Nanobody substitutions against an archaeal C-glycoside deglycosidase beta subunit domain-containing protein

The target is a C-glycoside deglycosidase beta subunit domain-containing protein from Archaea, or possibly one domain of it: MVKVPSFLLKKLYVKGSLKNTEDGFSFQIKNVLADATINEPMKVFVDGKEIDPANITLTVDSETIAVADVSSAKPFPFKVKMQITISVKGEPLSPGPHKIKIITSTKEYGVVTFEVSDKI

The starting nanobody (VHH), numbered sequentially along its chain, is: QVQLVESGGGVVQPGRSLRLSCAASGFTLSSYPLGWYRQAPGKQRELVASIFGDEGYTNYADSVKGRFTISRDNSKNTMYLQMNSLKPEDTAVYYCATYISRKSGIRQYWGQGTQVTVSS

Backbone model:
């Protein structure tokens, strides 16, 4: 199993996609690496604070799923060229830079982690 | 066939400089993430510097920041590591590596390594 380094994983983040929404904020990832199977709820941290998974949804092509519903029994296929909007329900983010950290589990590569900065 | 060939290692006194080269064949070097790694005797191989993306963004290990510079020359399909102000703790075998991702998976490729020895 190839241990995928964080500097490679950072390519998944869509630069400039962080924005406030009506009920929180959102950002985007796009699979530019290889097909993967997400088999556990992803963890999202913003400025070091973990976001409650109940407040996170994934949107692909108008279809929305709760992050908490992803499991080994109901995996989320993340195929090359797929672009996911990750939406967080909560307080809007202040203007300026924010750090976003993602921890996710994949069948092919195990647990992968990366952190990026983006701004509002 | 993907190949990476390092050169430029040697024995030098502390405070001197060396420039390592990594000649790539079988792929376009600018299209893939690249890294310089090193392995000292009895230690784990560690990432020293990386360069990625069309824009050529670079990252460095804290132990080499301000002393080492990673670069690439796309016309020669070659990556470089300029190592200034060398210290005895920089003694290691230096490897270049790339990650080539396809829909079916991510593969890591290594060069054979080049020895750098810093001693008086």
């Amino acid at each position: 199993m190839v241990k995928v380094p964080s500097f490679l994983l950072k390519k998944l983040y869509v630069k400039g996609s962080l924005k406030n929404t009506e009920d929180g904020f959102s950002f985007q990832i796009k699979n530019v690496l290889a097909d993967a199977t997400i088999n556990e709820p992803m963890k999202v941290f913003v400025d070091g604070k973990e976001i409650d998974p109940a407040n996170i949804t994934l949107t692909v092509d108008s279809e929305t799923i709760a992050v908490a519903d992803v499991s080994s029994a109901k995996p989320f296929p993340f195929k090359v060229k797929m672009q996911i909007t990750i939406s967080v329900k909560g307080e809007p983010l202040s203007p300026g830079p924010h750090k976003i950290k993602i921890i996710t589990s994949t069948k092919e590569y195990g647990v992968v982690t990366f952190e990026v900065s983006d701004k509002i | 066939q993907v190949q990476l060939v390092e050169s430029g290692g040697g024995v030098v006194q502390p405070g001197r400089s060396l420039r390592l080269s990594c000649a790539a064949s079988g792929f376009t070097l600018s299209s893939y993430p690249l890294g310089w790694y090193r392995q000292a005797p009895g230690k784990q191989r560690e990432l020293v510097a990386s360069i990625f993306g069309d824009e050529g963004y670079t990252n460095y290990a804290d132990s080499v920041k301000g002393r080492f510079t990673i670069s690439r020359d796309n016309s020669k399909n070659t990556m470089y590591l300029q190592m200034n102000s060398l210290k005895p703790e920089d003694t290691a075998v230096y490897y270049c590596a790339t990650y080539i991702s396809r829909k079916s998976g991510i593969r890591q490729y290594w060069g054979q390594g080049t020895q750098v020895t810093v001693s008086s």

All structures and effects on binding described here are computed predictions, not laboratory measurements.

The first mutant carries G105N in the binder's CDR3, where the glycine only grazes target A34 and Y109. The predicted effect on binding is negative, and the starting design remains the current lead. The mutant cannot be placed reliably on the target, so there are no new contacts to interpret. In this sequence background, the loop may benefit from the flexibility of glycine.

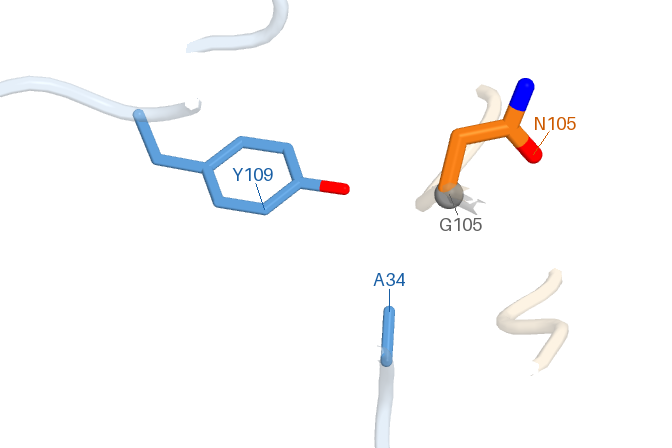
G105N beside target A34 and Y109, with the old residue in gray, the new side chain in orange and target residues in blue. These views use one predicted model apiece and draw its polar contacts as dashes; only those that persist from model to model count as bonds in the text.

I106A shortens a CDR3 isoleucine that rests against target V4, A34 and Y109 and forms a backbone hydrogen bond to Y109. Set against the current lead, this mutant is predicted to be a far weaker binder and is dropped. Its position on the target is uncertain. A lone methyl group probably cannot fill the hydrophobic space that isoleucine occupies.

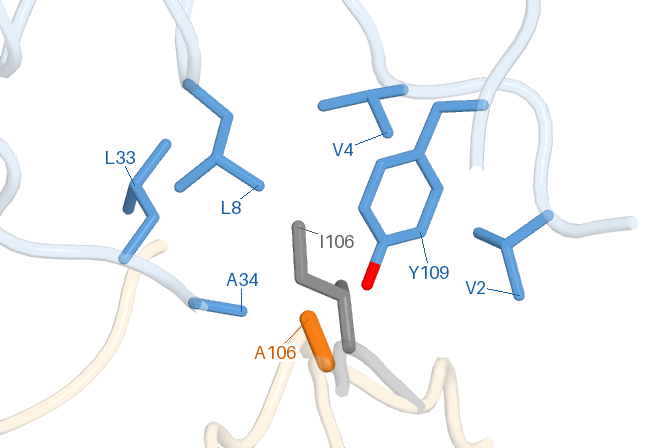
I106A, laid onto the earlier design's pose, among target V4, L33, A34 and Y109.

L34S/K103P changes two binder loops. L34 in CDR1 only brushes target F7, while K103 in CDR3 lies against target D35 and V80, making both a salt bridge and a backbone-to-backbone hydrogen bond with D35. Versus the current lead, predicted binding is about equivalent, and the pair is not kept. S34 remains marginal to the interface, and P103 gives up the salt bridge but retains the backbone bond and the V80 contact. The charge may therefore be dispensable, although neither substitution is tested alone.

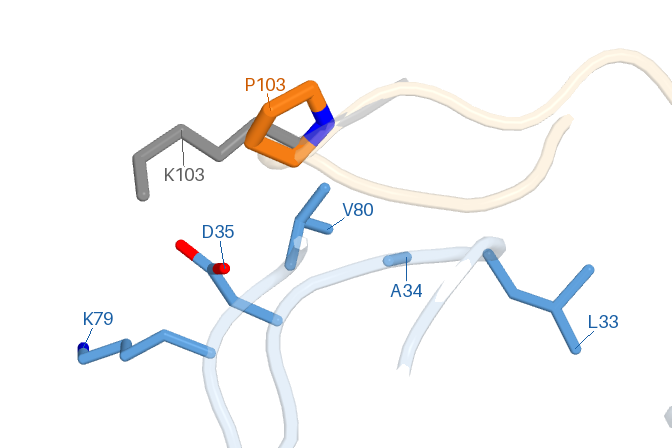
K103P with target D35, V80 and their neighbors.

E55D shortens a CDR2 glutamate that has no stable contact with the target. The computed outcome is a gain in binding, and this mutant becomes the current lead. D55 forms a salt bridge with target K15. Because the charge is unchanged, the likely explanation is geometric: the shorter, less flexible side chain may hold its carboxylate in a better place to meet the lysine.

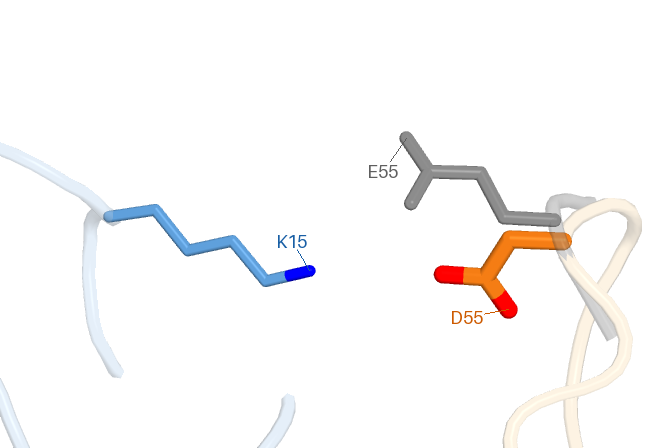
E55D with target K15.

S50W/G105H enlarges two small binder residues: S50 in CDR2, which sits against target F7, and G105, at the edge of target A34 and Y109. The modelled effect on binding is negative, so the lead is unchanged. W50 still meets F7, H105 stays peripheral, and binder F52 gains a contact with F7. These contacts do not explain the loss, which cannot be assigned to either substitution.

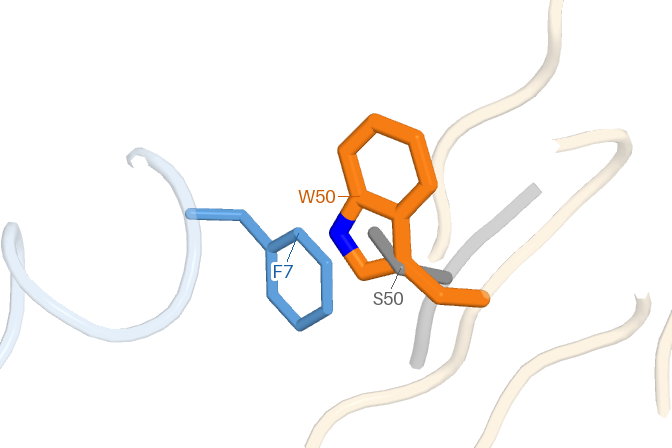
S50W with target F7.

F52Y/Y99A alters two binder aromatics. In the current lead, F52 in CDR2 contacts target L8 and K11, and Y99 in CDR3 covers target P5, F7 and L8. The mutant is predicted to be a much weaker binder than the lead and is set aside. No dependable binding orientation emerges. Removing the Y99 ring from a hydrophobic patch is a plausible cause, but the added hydroxyl at position 52 could also contribute.

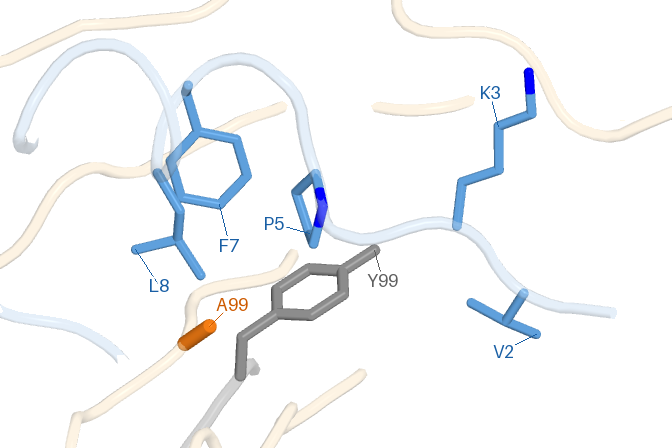
Y99A with target P5, F7, L8 and nearby residues.

D55K reverses the charge of the binder aspartate that pairs with target K15. Compared with the current lead, expected binding is far weaker, and D55 stays. The modelled complex is too uncertain to yield contacts. Lysine cannot make the same salt bridge, and it probably adds repulsion by putting a positive charge near K15.

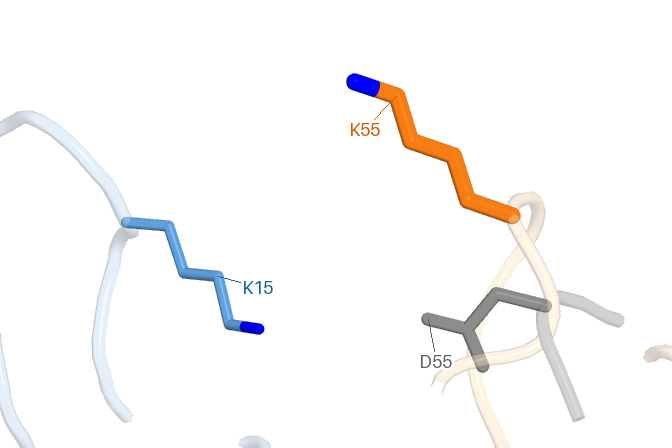
D55K with target K15.

S101Y places an aromatic ring at a CDR3 position where serine touches only target L33. The predicted outcome is a gain in binding, so the current lead now carries E55D/S101Y. Y101 keeps the L33 contact and also reaches target L8. The ring likely bridges the two leucines, one in a helix and one in a loop, burying nonpolar surface that serine is too small to cover.

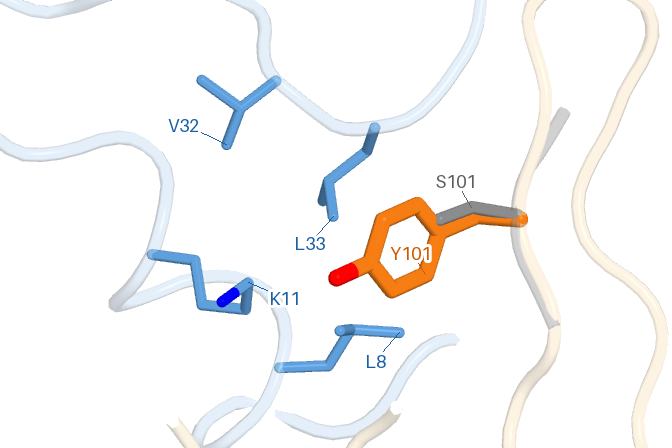
S101Y with target L8, K11, V32 and L33.

Y99V puts a short, branched side chain in place of the binder tyrosine that spans target P5, F7 and L8. Its computed effect on binding is strongly negative, and Y99 is retained. V99 holds only the P5 contact, the nanobody shifts on the target, and its framework residue L47 loses contact with F7. This suggests that the tyrosine both covers the patch and helps set the orientation of the whole binder.

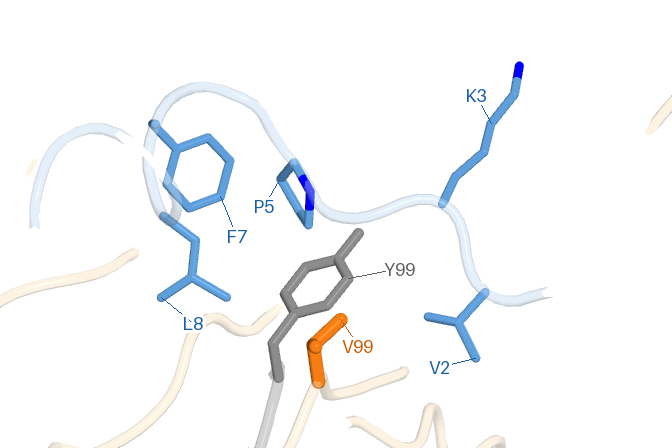
Y99V with target V2, K3, P5, F7 and L8.

D55Y/Y99M replaces that same tyrosine together with binder D55, which in the current lead no longer makes a persistent target contact. Set against the lead, the mutant is a far weaker binder in the prediction and is not carried forward. Y55 finds no stable partner, and M99 reaches target P5 and L8 but misses F7. The loss of F7 echoes Y99V and hints that hydrophobicity alone cannot replace the ring, although removing the negative charge at 55 may share the blame.

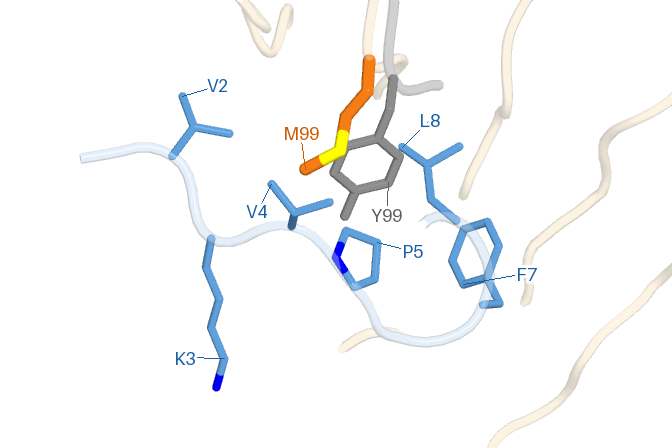
Y99M with target P5, F7, L8 and nearby residues.

Y101T exchanges the binder tyrosine lying across target L8 and L33 for threonine. Versus the current lead, modelled binding is weaker, so Y101 stays. T101 contacts only L33, as the original serine does. With both small residues falling short of L8, the extra reach of tyrosine is the likely source of its advantage.

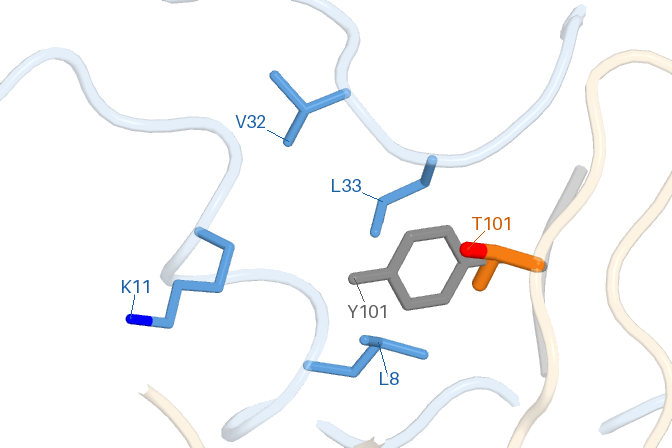
Y101T with target L8, K11, V32 and L33.

I106W introduces a large indole where the binder's isoleucine nestles among target V4, A34 and Y109. The predicted outcome is a large loss of binding, and the lead is unchanged. The mutant has no well-defined placement on the target. Taken with I106A, this suggests a site of limited size, which alanine underfills and tryptophan overfills.

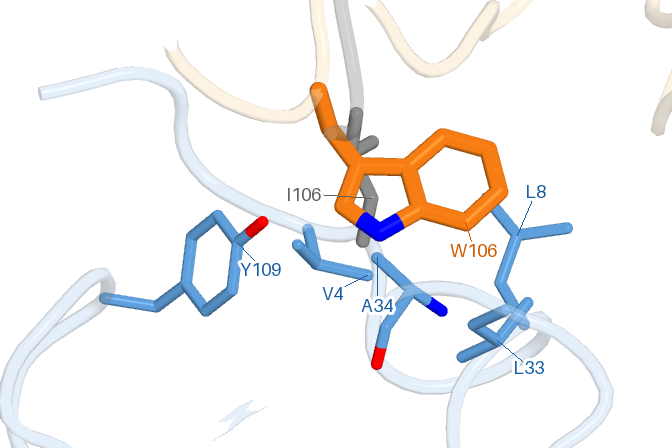
I106W with target V4, L8, L33, A34 and Y109.

F52M/G105N combines a substitution in CDR2, where F52 now lies against target F7 and K11, with one at the CDR3 glycine that skims target A34 and Y109. The predicted effect on binding is positive, and both substitutions join the current lead. M52 keeps the F7 and K11 contacts, N105 remains peripheral, and binder D54 gains a salt bridge with K11. A flexible methionine may leave room for that pair to form. Since G105N alone is unfavorable in the starting design, F52M is the likelier contributor, but it is not tested separately and the background has changed.

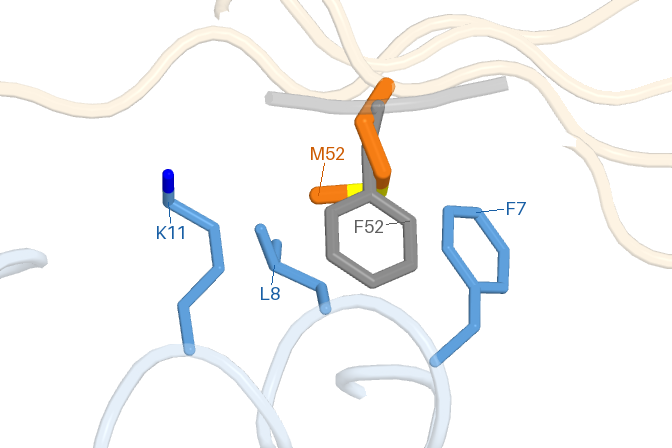
F52M with target F7, L8 and K11.

S104D adds a negative charge at a CDR3 serine that makes only glancing contact with target Y109. Set against the current lead, the mutant is predicted to be a roughly equivalent binder, and it is not adopted. D104 is just as loosely associated with Y109. The side chain probably faces mostly solvent, where either polar residue is comfortable.

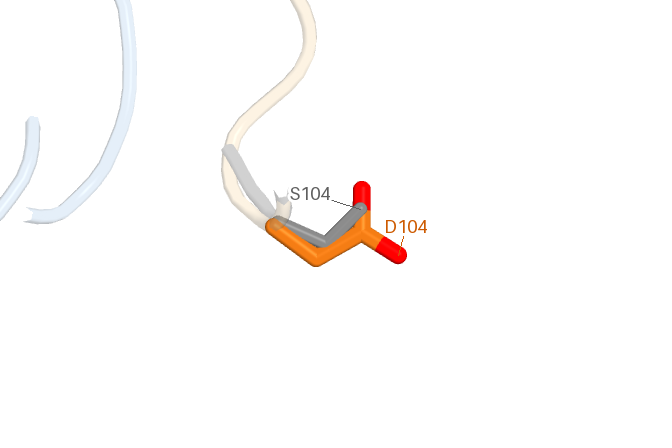
S104D, with no target residue close enough to be drawn.

I106W is next made in the lead containing M52 and N105, where the isoleucine still contacts target V4, A34 and Y109. Relative to that lead, computed binding is far weaker, and the substitution is rejected. Once again the complex cannot be modelled with confidence. The neighboring asparagine and the CDR2 change apparently make no extra room for the indole.

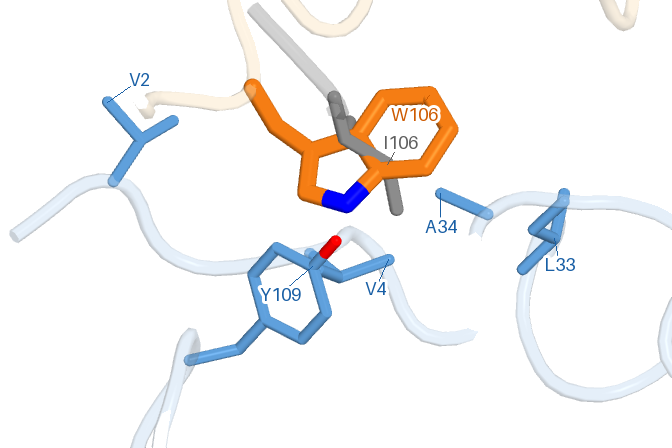
I106W with target V2, V4, L33, A34 and Y109.

I106T keeps the branching of the binder's isoleucine but presents a smaller, more polar side chain to target V4, A34 and Y109. The expected outcome is a large loss of binding, so I106 stays. No reliable arrangement of the two proteins is found. Branching alone seems insufficient, probably because threonine fills less space and brings a hydroxyl into nonpolar surroundings.

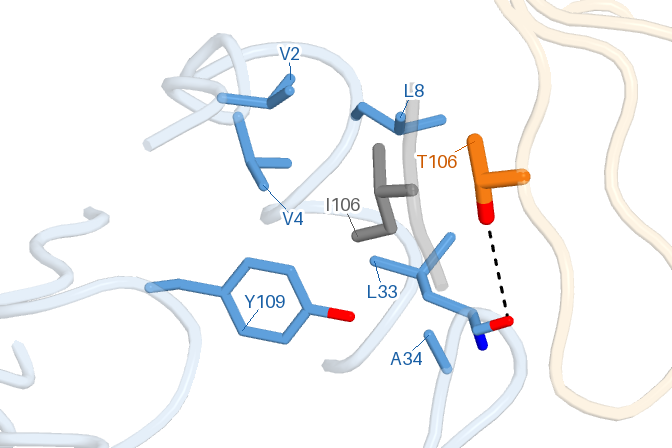
I106T with target V4, A34, Y109 and their neighbors.

K103G removes the CDR3 side chain that rests on target V80 and pairs with target D35, at a position also hydrogen bonded to the D35 backbone. The modelled effect on binding is strongly negative, and the lead keeps K103. G103 merely brushes target L33 and V80, and both the salt bridge and the backbone bond are gone. Rigid proline preserves that bond in the earlier double mutant, so glycine may leave the loop too mobile to hold it.

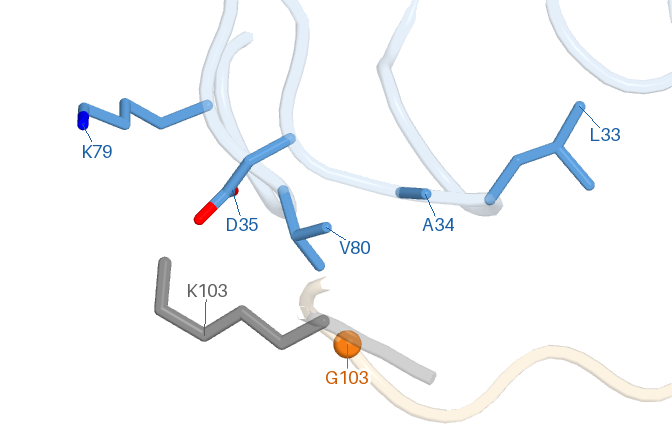
K103G with target L33, A34, D35, K79 and V80.

K103L puts a branched hydrophobic residue in place of the same binder lysine, next to target D35 and V80. Compared with the current lead, this mutant is predicted to be a much weaker binder and is discarded. L103 makes no lasting target contact, and the backbone bond with D35 passes to binder S104. The loop appears to slip out of register, which suggests that position 103 needs to maintain the backbone pairing as well as supply bulk.

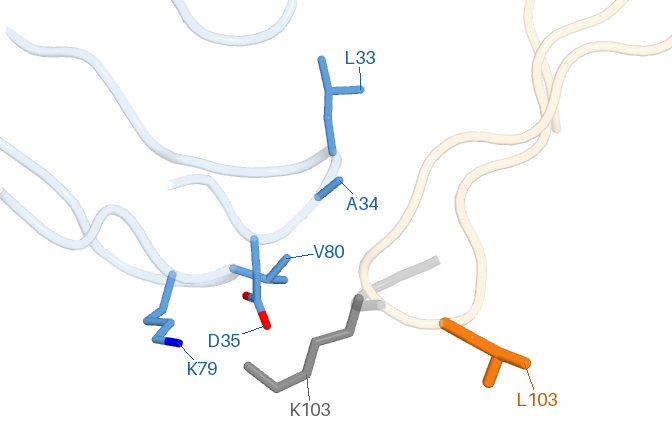
K103L with target L33, A34, D35, K79 and V80.

The best design overall carries F52M/E55D/S101Y/G105N. It is predicted to bind far better than the starting nanobody, and its interface is modelled with confidence. Its sequence is: QVQLVESGGGVVQPGRSLRLSCAASGFTLSSYPLGWYRQAPGKQRELVASIMGDDGYTNYADSVKGRFTISRDNSKNTMYLQMNSLKPEDTAVYYCATYIYRKSNIRQYWGQGTQVTVSS

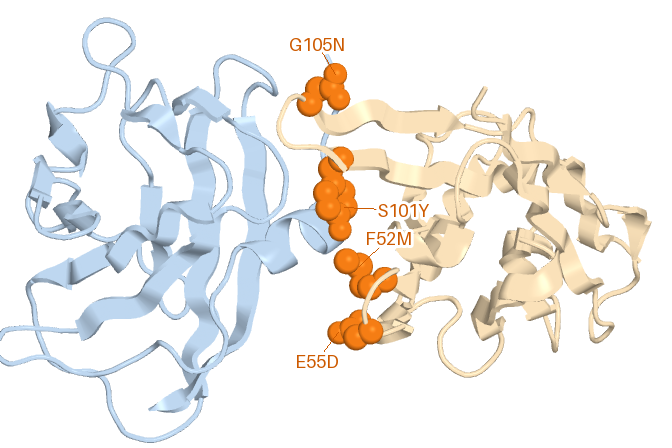
The whole final complex, with the target in pale blue, the binder in pale orange and side chains that differ from the start as orange spheres.

The predictions favor a binder that covers the target's hydrophobic surface with well-fitted CDR3 side chains. These are tyrosine at 99 over target P5, F7 and L8, a large ring at 101 spanning target L8 and L33, and a medium-sized aliphatic residue at 106, here isoleucine, among target V4, A34 and Y109. Binder position 103 should keep its backbone bond to target D35 and its contact with V80, as lysine does and as proline does in one double mutant.

Around this core, binder P33, L47, S50 and M52 add contacts to the target helix bearing F7, L8 and K11. The predictions also favor acidic CDR2 residues near the target's lysines. Binder D54 pairs with K11 in the best design, and aspartate is preferred at 55, although its bridge to K15 does not persist in later leads. Position 104 accepts serine or aspartate, while asparagine at 105 is favored only in combination with F52M.

The changes to avoid, by these predictions, are losing the ring at 99, a small residue at 101, glycine or leucine at 103, a positive charge at 55, and a side chain at 106 that is much smaller, much bulkier or more polar than isoleucine.